# Fitting a minibinder to a Photorhabdus cytoplasmic protein

The site on this cytoplasmic protein from Photorhabdus poses a problem of mixed chemistry. Greasy side chains lie beside amides and charges, so a binder must cover nonpolar surface without leaving buried polar groups short of partners. Nothing here is measured: all structures and effects on binding come from a model.

Target sequence, possibly a single domain: MDNCPRCRFTEGSILLPEGYQEQTVNIIIAPDAPALNISRDQLVEGEDLSSYLTRQKGLLKNGLRDWQLLEEQPATLGDNLLQGTALLSRYRPKKGQQVYQYQAVFLLDEKKTLIFTLSSQQAFTDAQRQWLDDCLNSFHF

Starting binder, 81 residues: MRYYLVLYEKDGKIKAVSKTENESLREVRKRVGLKPGDKIALSAPVKEKLDDEQLDSFARIWGAGSRSLVYRILSPYLVYQ

Folding the sequences together gives this model.
């Protein structure tokens, strides 16, 4: 029995030695739009998506200046392959500046999330929101 | 001039500073007083120099164990080249 996990990436995988952790982030860069961040996270023992999001909001509220949740609504990934939650939030890193963040969070299994994030110093346009929706709808395993 | 966010651990706490491209991580370690065994957790290029309030925010979130969240909130500040 191979008790060591593997770090997986596009080209394959390698052994992840005991005590090591990995963090994978995909960045999709667009010339005239916010970059799309695709990231992963782990639920803590006993969490479901709702309690995970409650914990995440707490970290954001305590860590970011003037953080405010603006929207929270159900979301789907792919052709109804996964159910999740989309959050729109804003914080003010400096006086006179603001950052909007749109996060679509999906539960891959009982322990893991897949998260799609856009960030912008301006409110998202309808075109930018549609672009993200199209990306999410195009998801395949 | 390229600026970097540097997150580091000192005395069991996560802290943050800026460095320029002309300062090595060894020089940062000396400037902030890191001893052998103290770790630099992240060094990432940013579009503009972050101020102290922004640096403190990233350090707090990382120190609360939310590494994934730091990568997500850092995104608008990163240089992608």

The starting binder has no reliably predicted placement on the target. Each trial mutates the best design so far, called the incumbent, and is judged against it.

## R72S

Is R72S predicted to strengthen or weaken binding? It is predicted to weaken it. The binder's third helix trades a long, charged side chain for a short hydroxyl. Neither design docks convincingly, so the comparison is uncertain and contacts cannot explain it. Arg72 stays.

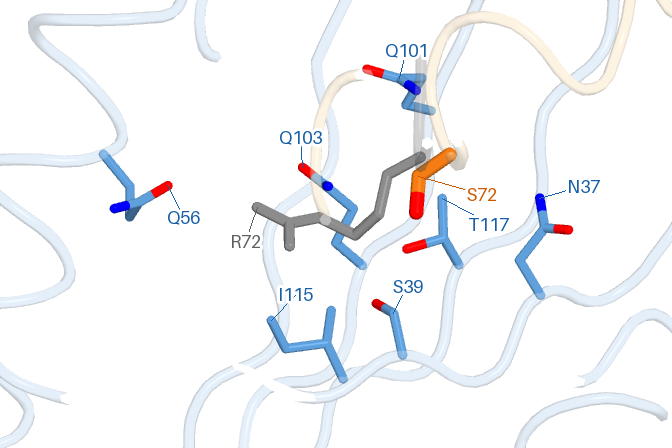
R72S, with the old side chain gray, the new one orange and target residues, including Ser39, Gln56 and Gln103, blue. In every panel, a dashed line is a polar contact in that particular model; the text goes by what most predictions agree on, which may be fewer bonds.

## L69N

What would you expect from L69N? Probably weaker binding. A polar amide replaces a hydrophobic side chain in the same helix, but again neither placement is trustworthy enough to supply a reason. Leu69 stays.

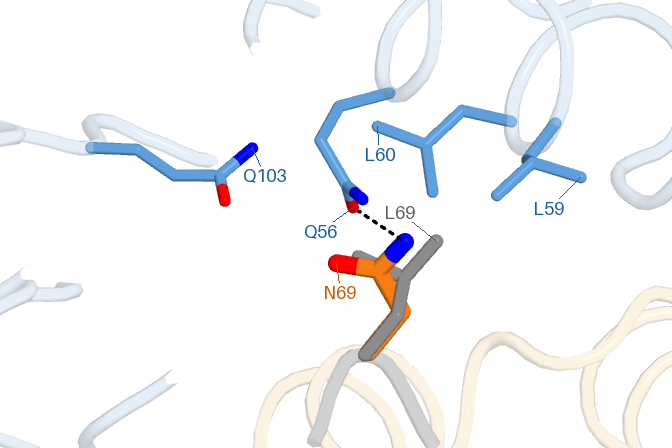
L69N beside target Gln56, Leu59, Leu60 and Gln103.

## Q54L

Does Q54L favour or disfavour predicted binding? It favours it. The binder now has a credible pose, with Leu54 in its second helix resting against target Pro93. Leucine plausibly suits that nonpolar ring better than glutamine does. This variant becomes the incumbent.

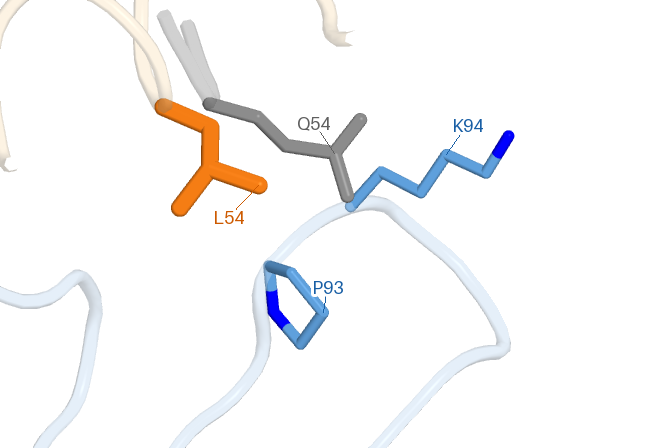
Q54L beside target Pro93 and Lys94.

## S66K, R67H and R72Q

Are S66K, R67H and R72Q together predicted to strengthen or weaken binding? To weaken it greatly, and the pose becomes unreliable. In the incumbent, binder Ser66 and Arg67 hydrogen-bond to target Gln56 and Gln21, respectively. Binder Arg72 forms a salt bridge with target Asp41, hydrogen-bonds to Gln56, Gln101 and Gln103, and lies against Ile115 and Thr117. Glutamine cannot replace that charge, making R72Q a suspect, though blame cannot be divided. All three are discarded.

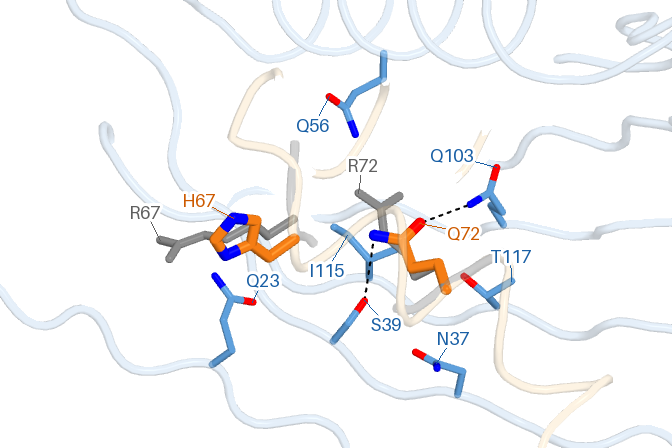
R72Q and R67H, with target residues including Gln23, Gln56, Gln103 and Ile115.

## Y71L

What should you expect from Y71L? Roughly unchanged binding. Tyr71, in the binder's third helix, touches target Gln23 and Val25, while leucine keeps only Val25. Some nonpolar cover for the valine may be enough. The incumbent stands.

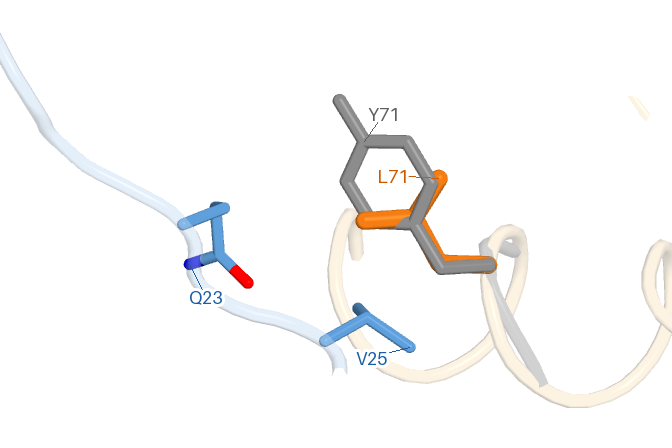
Y71L beside target Gln23 and Val25.

## Y80L

Does Y80L help or hinder predicted binding? It does neither. Near the binder's C terminus, both side chains lie against target Ile27 and Ile29, suggesting that this greasy patch needs no aromatic ring. Tyr80 stays.

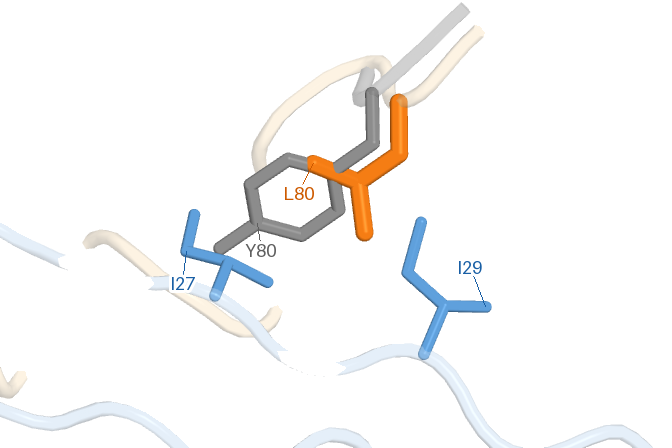
Y80L beside target Ile27 and Ile29.

## L54Y, Y71F and R72I

Are L54Y, Y71F and R72I predicted to tighten or loosen binding? To loosen it sharply, leaving no dependable pose. The binder residues that meet target Pro93, Val25 and Asp41 all change at once. Isoleucine can supply neither the salt bridge nor the side-chain hydrogen bonds of arginine, a likely but unisolated cause. None is kept.

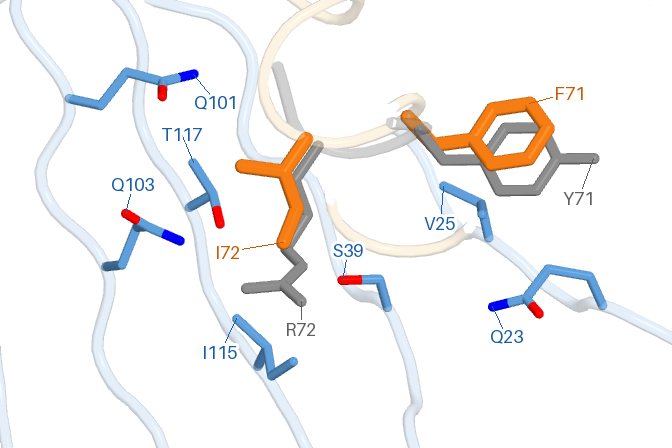
R72I and Y71F, with target residues including Gln23, Val25, Gln103 and Ile115.

## S57K

What would you expect from S57K? Much weaker binding, most likely, with no reliable placement. Ser57, in the binder's second helix, hydrogen-bonds to the backbone of target Gly63. A short side chain reaching backbone implies a close approach, which may leave no room for lysine. Ser57 stays.

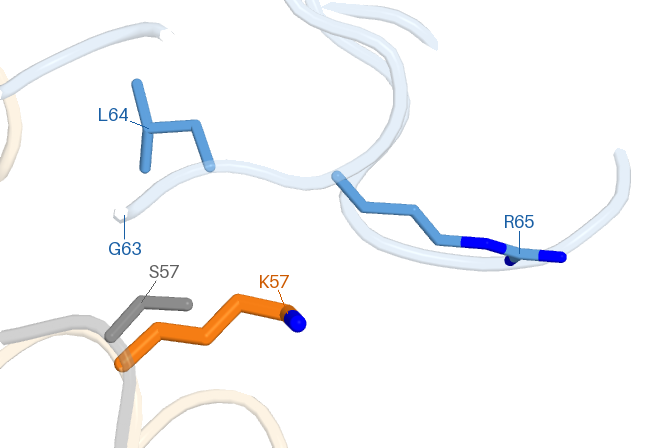
S57K beside target Gly63, Leu64 and Arg65.

## D51E

Does D51E favour or disfavour binding in the model? Neither. Binder loop residue Asp51 only grazes target Pro93 and Lys94, whereas the longer glutamate rests on Lys94 and forms a salt bridge. Exposed ion pairs compete with water, which may explain why it earns nothing. The incumbent stands.

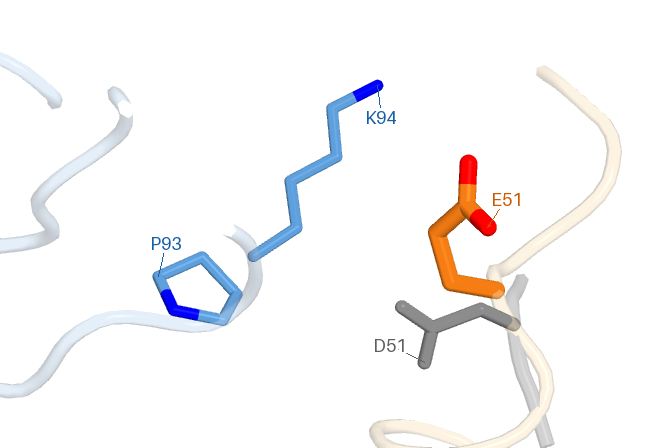
D51E beside target Pro93 and Lys94.

## I73L

Is I73L predicted to strengthen or weaken binding? To strengthen it. Ile73, in the binder's third helix, touches target Leu64, while leucine reaches Leu60 as well. Moving the branch point outward seems to fit this hydrophobic patch better, and leucine also tends to favour helices. The mutation joins the incumbent.

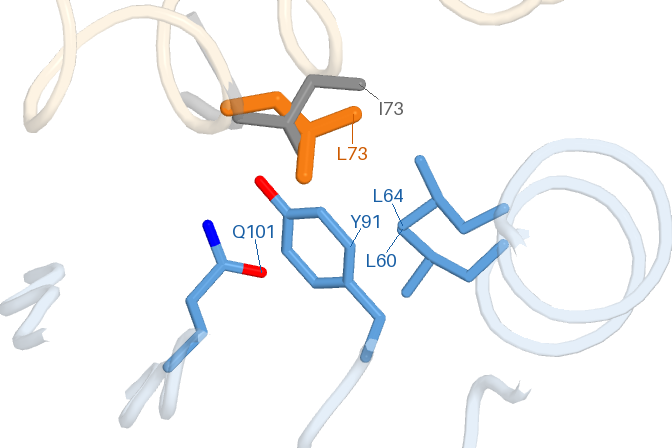
I73L beside target Leu60, Leu64, Tyr91 and Gln101.

## E48L, S57T and L69V

What should you expect from E48L, S57T and L69V? Probably far weaker binding, and no convincing pose. In the incumbent, binder Glu48 pairs with target Lys94, Ser57 bonds to the Gly63 backbone, and Leu69 nestles against Leu59 and Leu60. The mutations remove a charge, add bulk at a close approach and shorten a hydrophobic side chain. Any could be responsible, and all are dropped.

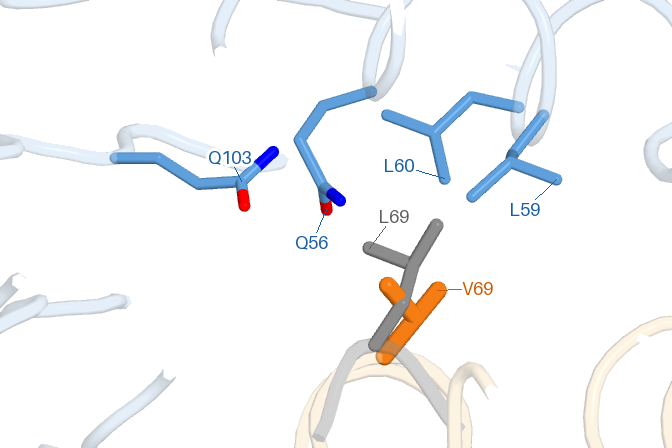
L69V beside target Gln56, Leu59, Leu60 and Gln103.

## E53Y, S68Y and Y80L

Do E53Y, S68Y and Y80L help or hinder predicted binding? They hinder it. Binder Tyr53 leans on target Arg65 where glutamate made a salt bridge. Binder Tyr68 covers target Gln23, Arg40 and Asp41 but loses serine's hydrogen bond to the Arg40 backbone. Leu80 keeps the isoleucine contacts.

Elsewhere, binder Arg72 loses its links to target Asp41, Tyr52 and Gln101. New bonds to target Asn37 and a salt bridge from binder Asp51 to target Arg65 apparently fail to compensate. The incumbent stands.

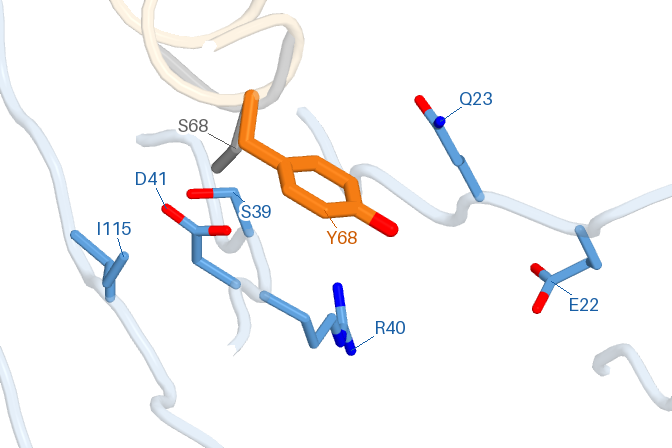
S68Y, with target residues including Gln23, Arg40 and Asp41.

## L54R, Y71W and P76H

Are L54R, Y71W and P76H predicted to strengthen or weaken binding? To weaken it. Binder Arg54 stays against target Pro93 and adds a hydrogen bond to its backbone, while Trp71 keeps tyrosine's partners. Binder His76 extends proline's contact with target Ser119 to Val99, Ser120 and Gln121, and binder Ser75 gains a bond to target Asn37. These richer contacts do not explain the decline. None of the mutations is kept.

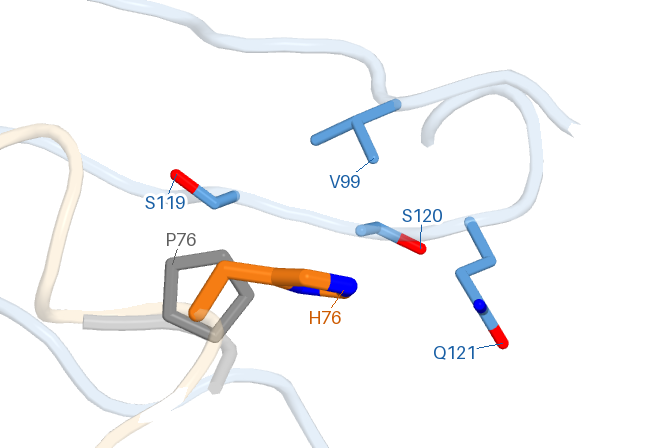
P76H beside target Val99, Ser119, Ser120 and Gln121.

## R60K, R67P, Y71L and S75Q

What would you expect from R60K, R67P, Y71L and S75Q? Probably stronger binding. Binder Ser75 scarcely reaches target Ala35 and Asn37, but glutamine touches both, hydrogen-bonding to Asn37 and the Ala35 backbone. Binder Lys60 bonds to the target backbone at Asn62, where arginine used Gly63. Leu71 still meets target Gln23 and Val25.

Binder Pro67 gives up the bond to target Gln21, though proline can suit the start of a helix. Glutamine's reach is an appealing explanation, but no variant isolates it. All four enter the incumbent.

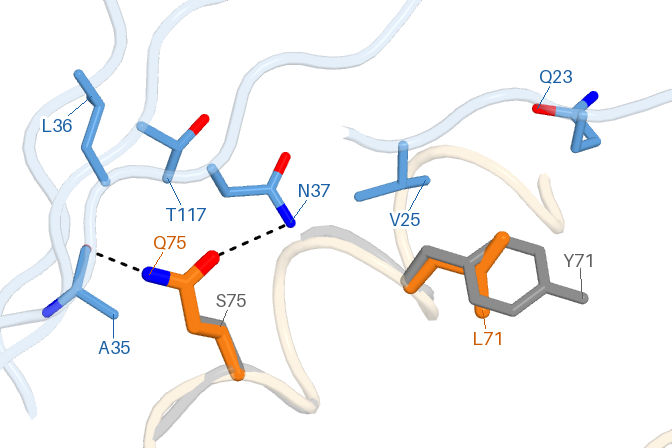
S75Q and Y71L, with target residues including Gln23, Val25, Ala35 and Asn37.

## D51E, D56E and Y80L

Do D51E, D56E and Y80L favour or disfavour predicted binding? They favour it. Binder position 51 still touches target Lys94, position 80 still covers Ile27 and Ile29, and position 56 makes no lasting contact either way. Binder Gln75 shifts from target Ala35 to Ile27. Since D51E and Y80L were each neutral on an earlier incumbent, the source of the gain is unclear. All three carry forward.

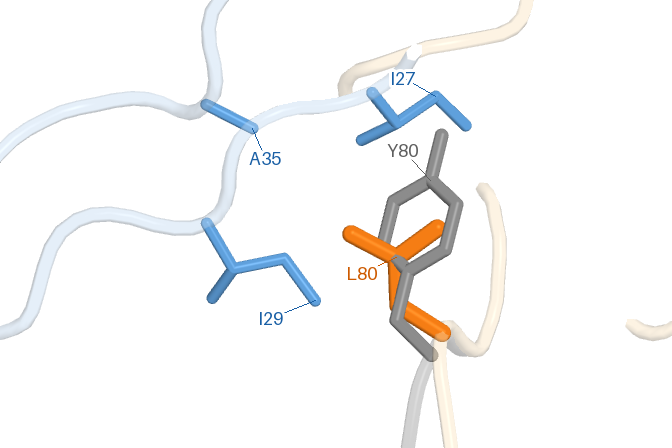
Y80L beside target Ile27, Ile29 and Ala35.

## L69Y

Is L69Y predicted to tighten or loosen binding? To loosen it greatly. Binder Leu69 sits against target Leu59 and Leu60. Tyrosine keeps Leu60, touches Gln56 and hydrogen-bonds to Gln101 and Gln103, but leaves Leu59.

Binder Ser68 trades its bond to the target's Arg40 backbone for one to Asp41, and binder Glu48 loses its salt bridge with target Lys94. The larger ring probably unsettles the fit. Leu69 stays.

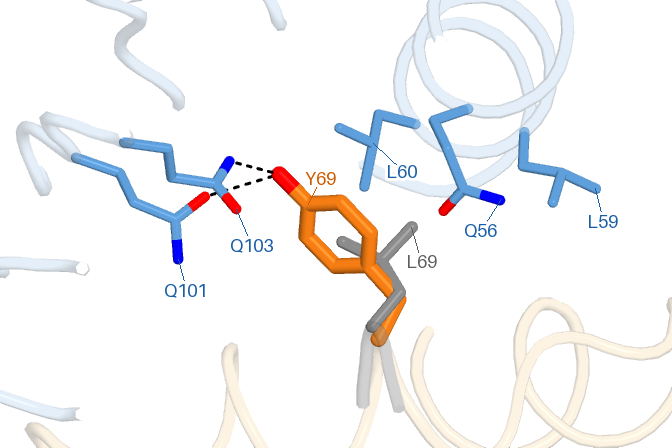
L69Y, with target residues including Leu59, Leu60, Gln101 and Gln103.

## K49E

What should you expect from K49E? About the same binding. Neither side chain at this binder loop position holds a contact with the target, which probably makes the charge reversal harmless. Lys49 stays.

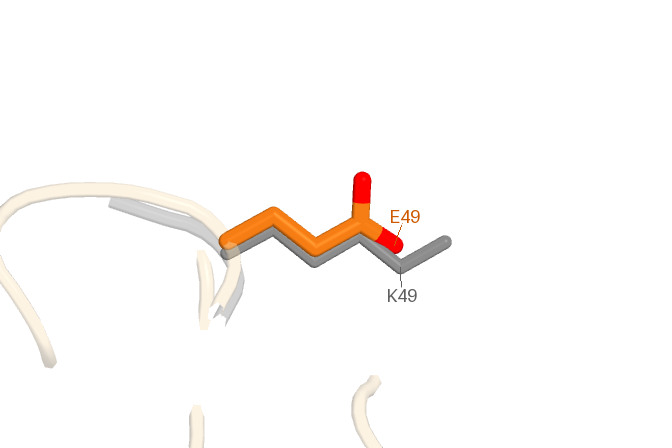
K49E, with no target residue near enough to draw.

## K15Y

Does K15Y help or hinder predicted binding? It does neither. On the binder's second strand, neither lysine nor tyrosine engages the target steadily, so the ring presumably has nothing to cover. Lys15 stays.

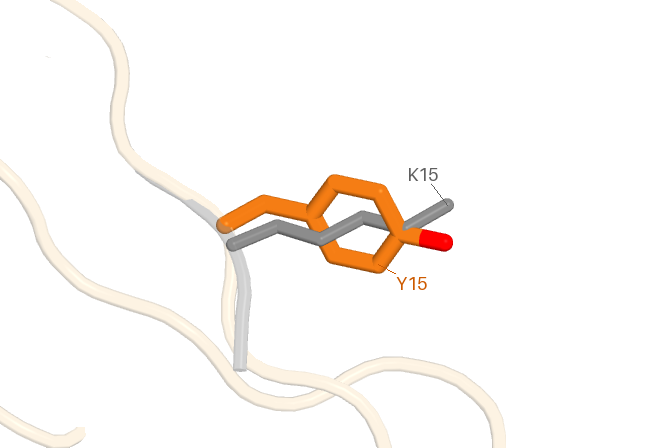
K15Y, with no target residue close enough to show.

## What this target wants

The best design carries D51E, Q54L, D56E, R60K, R67P, Y71L, I73L, S75Q and Y80L. It has a confidently modelled interface and is predicted to bind far better than the start.

Final binder: MRYYLVLYEKDGKIKAVSKTENESLREVRKRVGLKPGDKIALSAPVKEKLEDELLESFAKIWGAGSPSLVLRLLQPYLVLQ

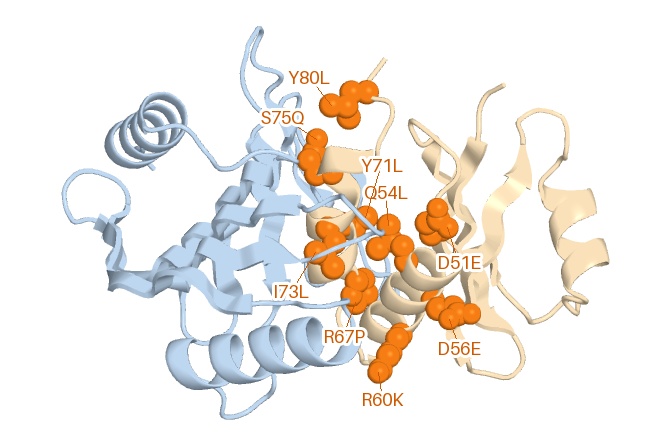
The final complex, with the target pale blue, the binder pale orange and side chains that differ from the start as orange spheres.

The predictions favour an interface carried by the binder's second and third helices. At its polar centre, binder Arg72 pairs with target Asp41 and hydrogen-bonds to Tyr52, Gln56 and Gln103. Every variant replacing it fares worse, though the only single mutation lacks a reliable pose.

Around it, the predictions favour leucines: binder position 69 against target Leu59 and Leu60, 73 against Leu60 and Leu64, and 54 against Pro93. Positions 71 and 80 accept leucine or tyrosine over the target's Val25 and its Ile27 and Ile29, respectively.

Small serines appear to suit binder positions 57 and 68, where they meet target backbone. With less direct support, binder Gln75 bonds to target Asn37, Tyr77 bonds to Tyr91, and Glu48 and Glu53 pair with Lys94 and Arg65.

The predictions argue against removing the charge at binder position 72, adding bulk at 57, or putting asparagine or tyrosine at 69. They also caution against prizing extra contacts for their own sake, since a new hydrogen bond can accompany a poorer overall fit.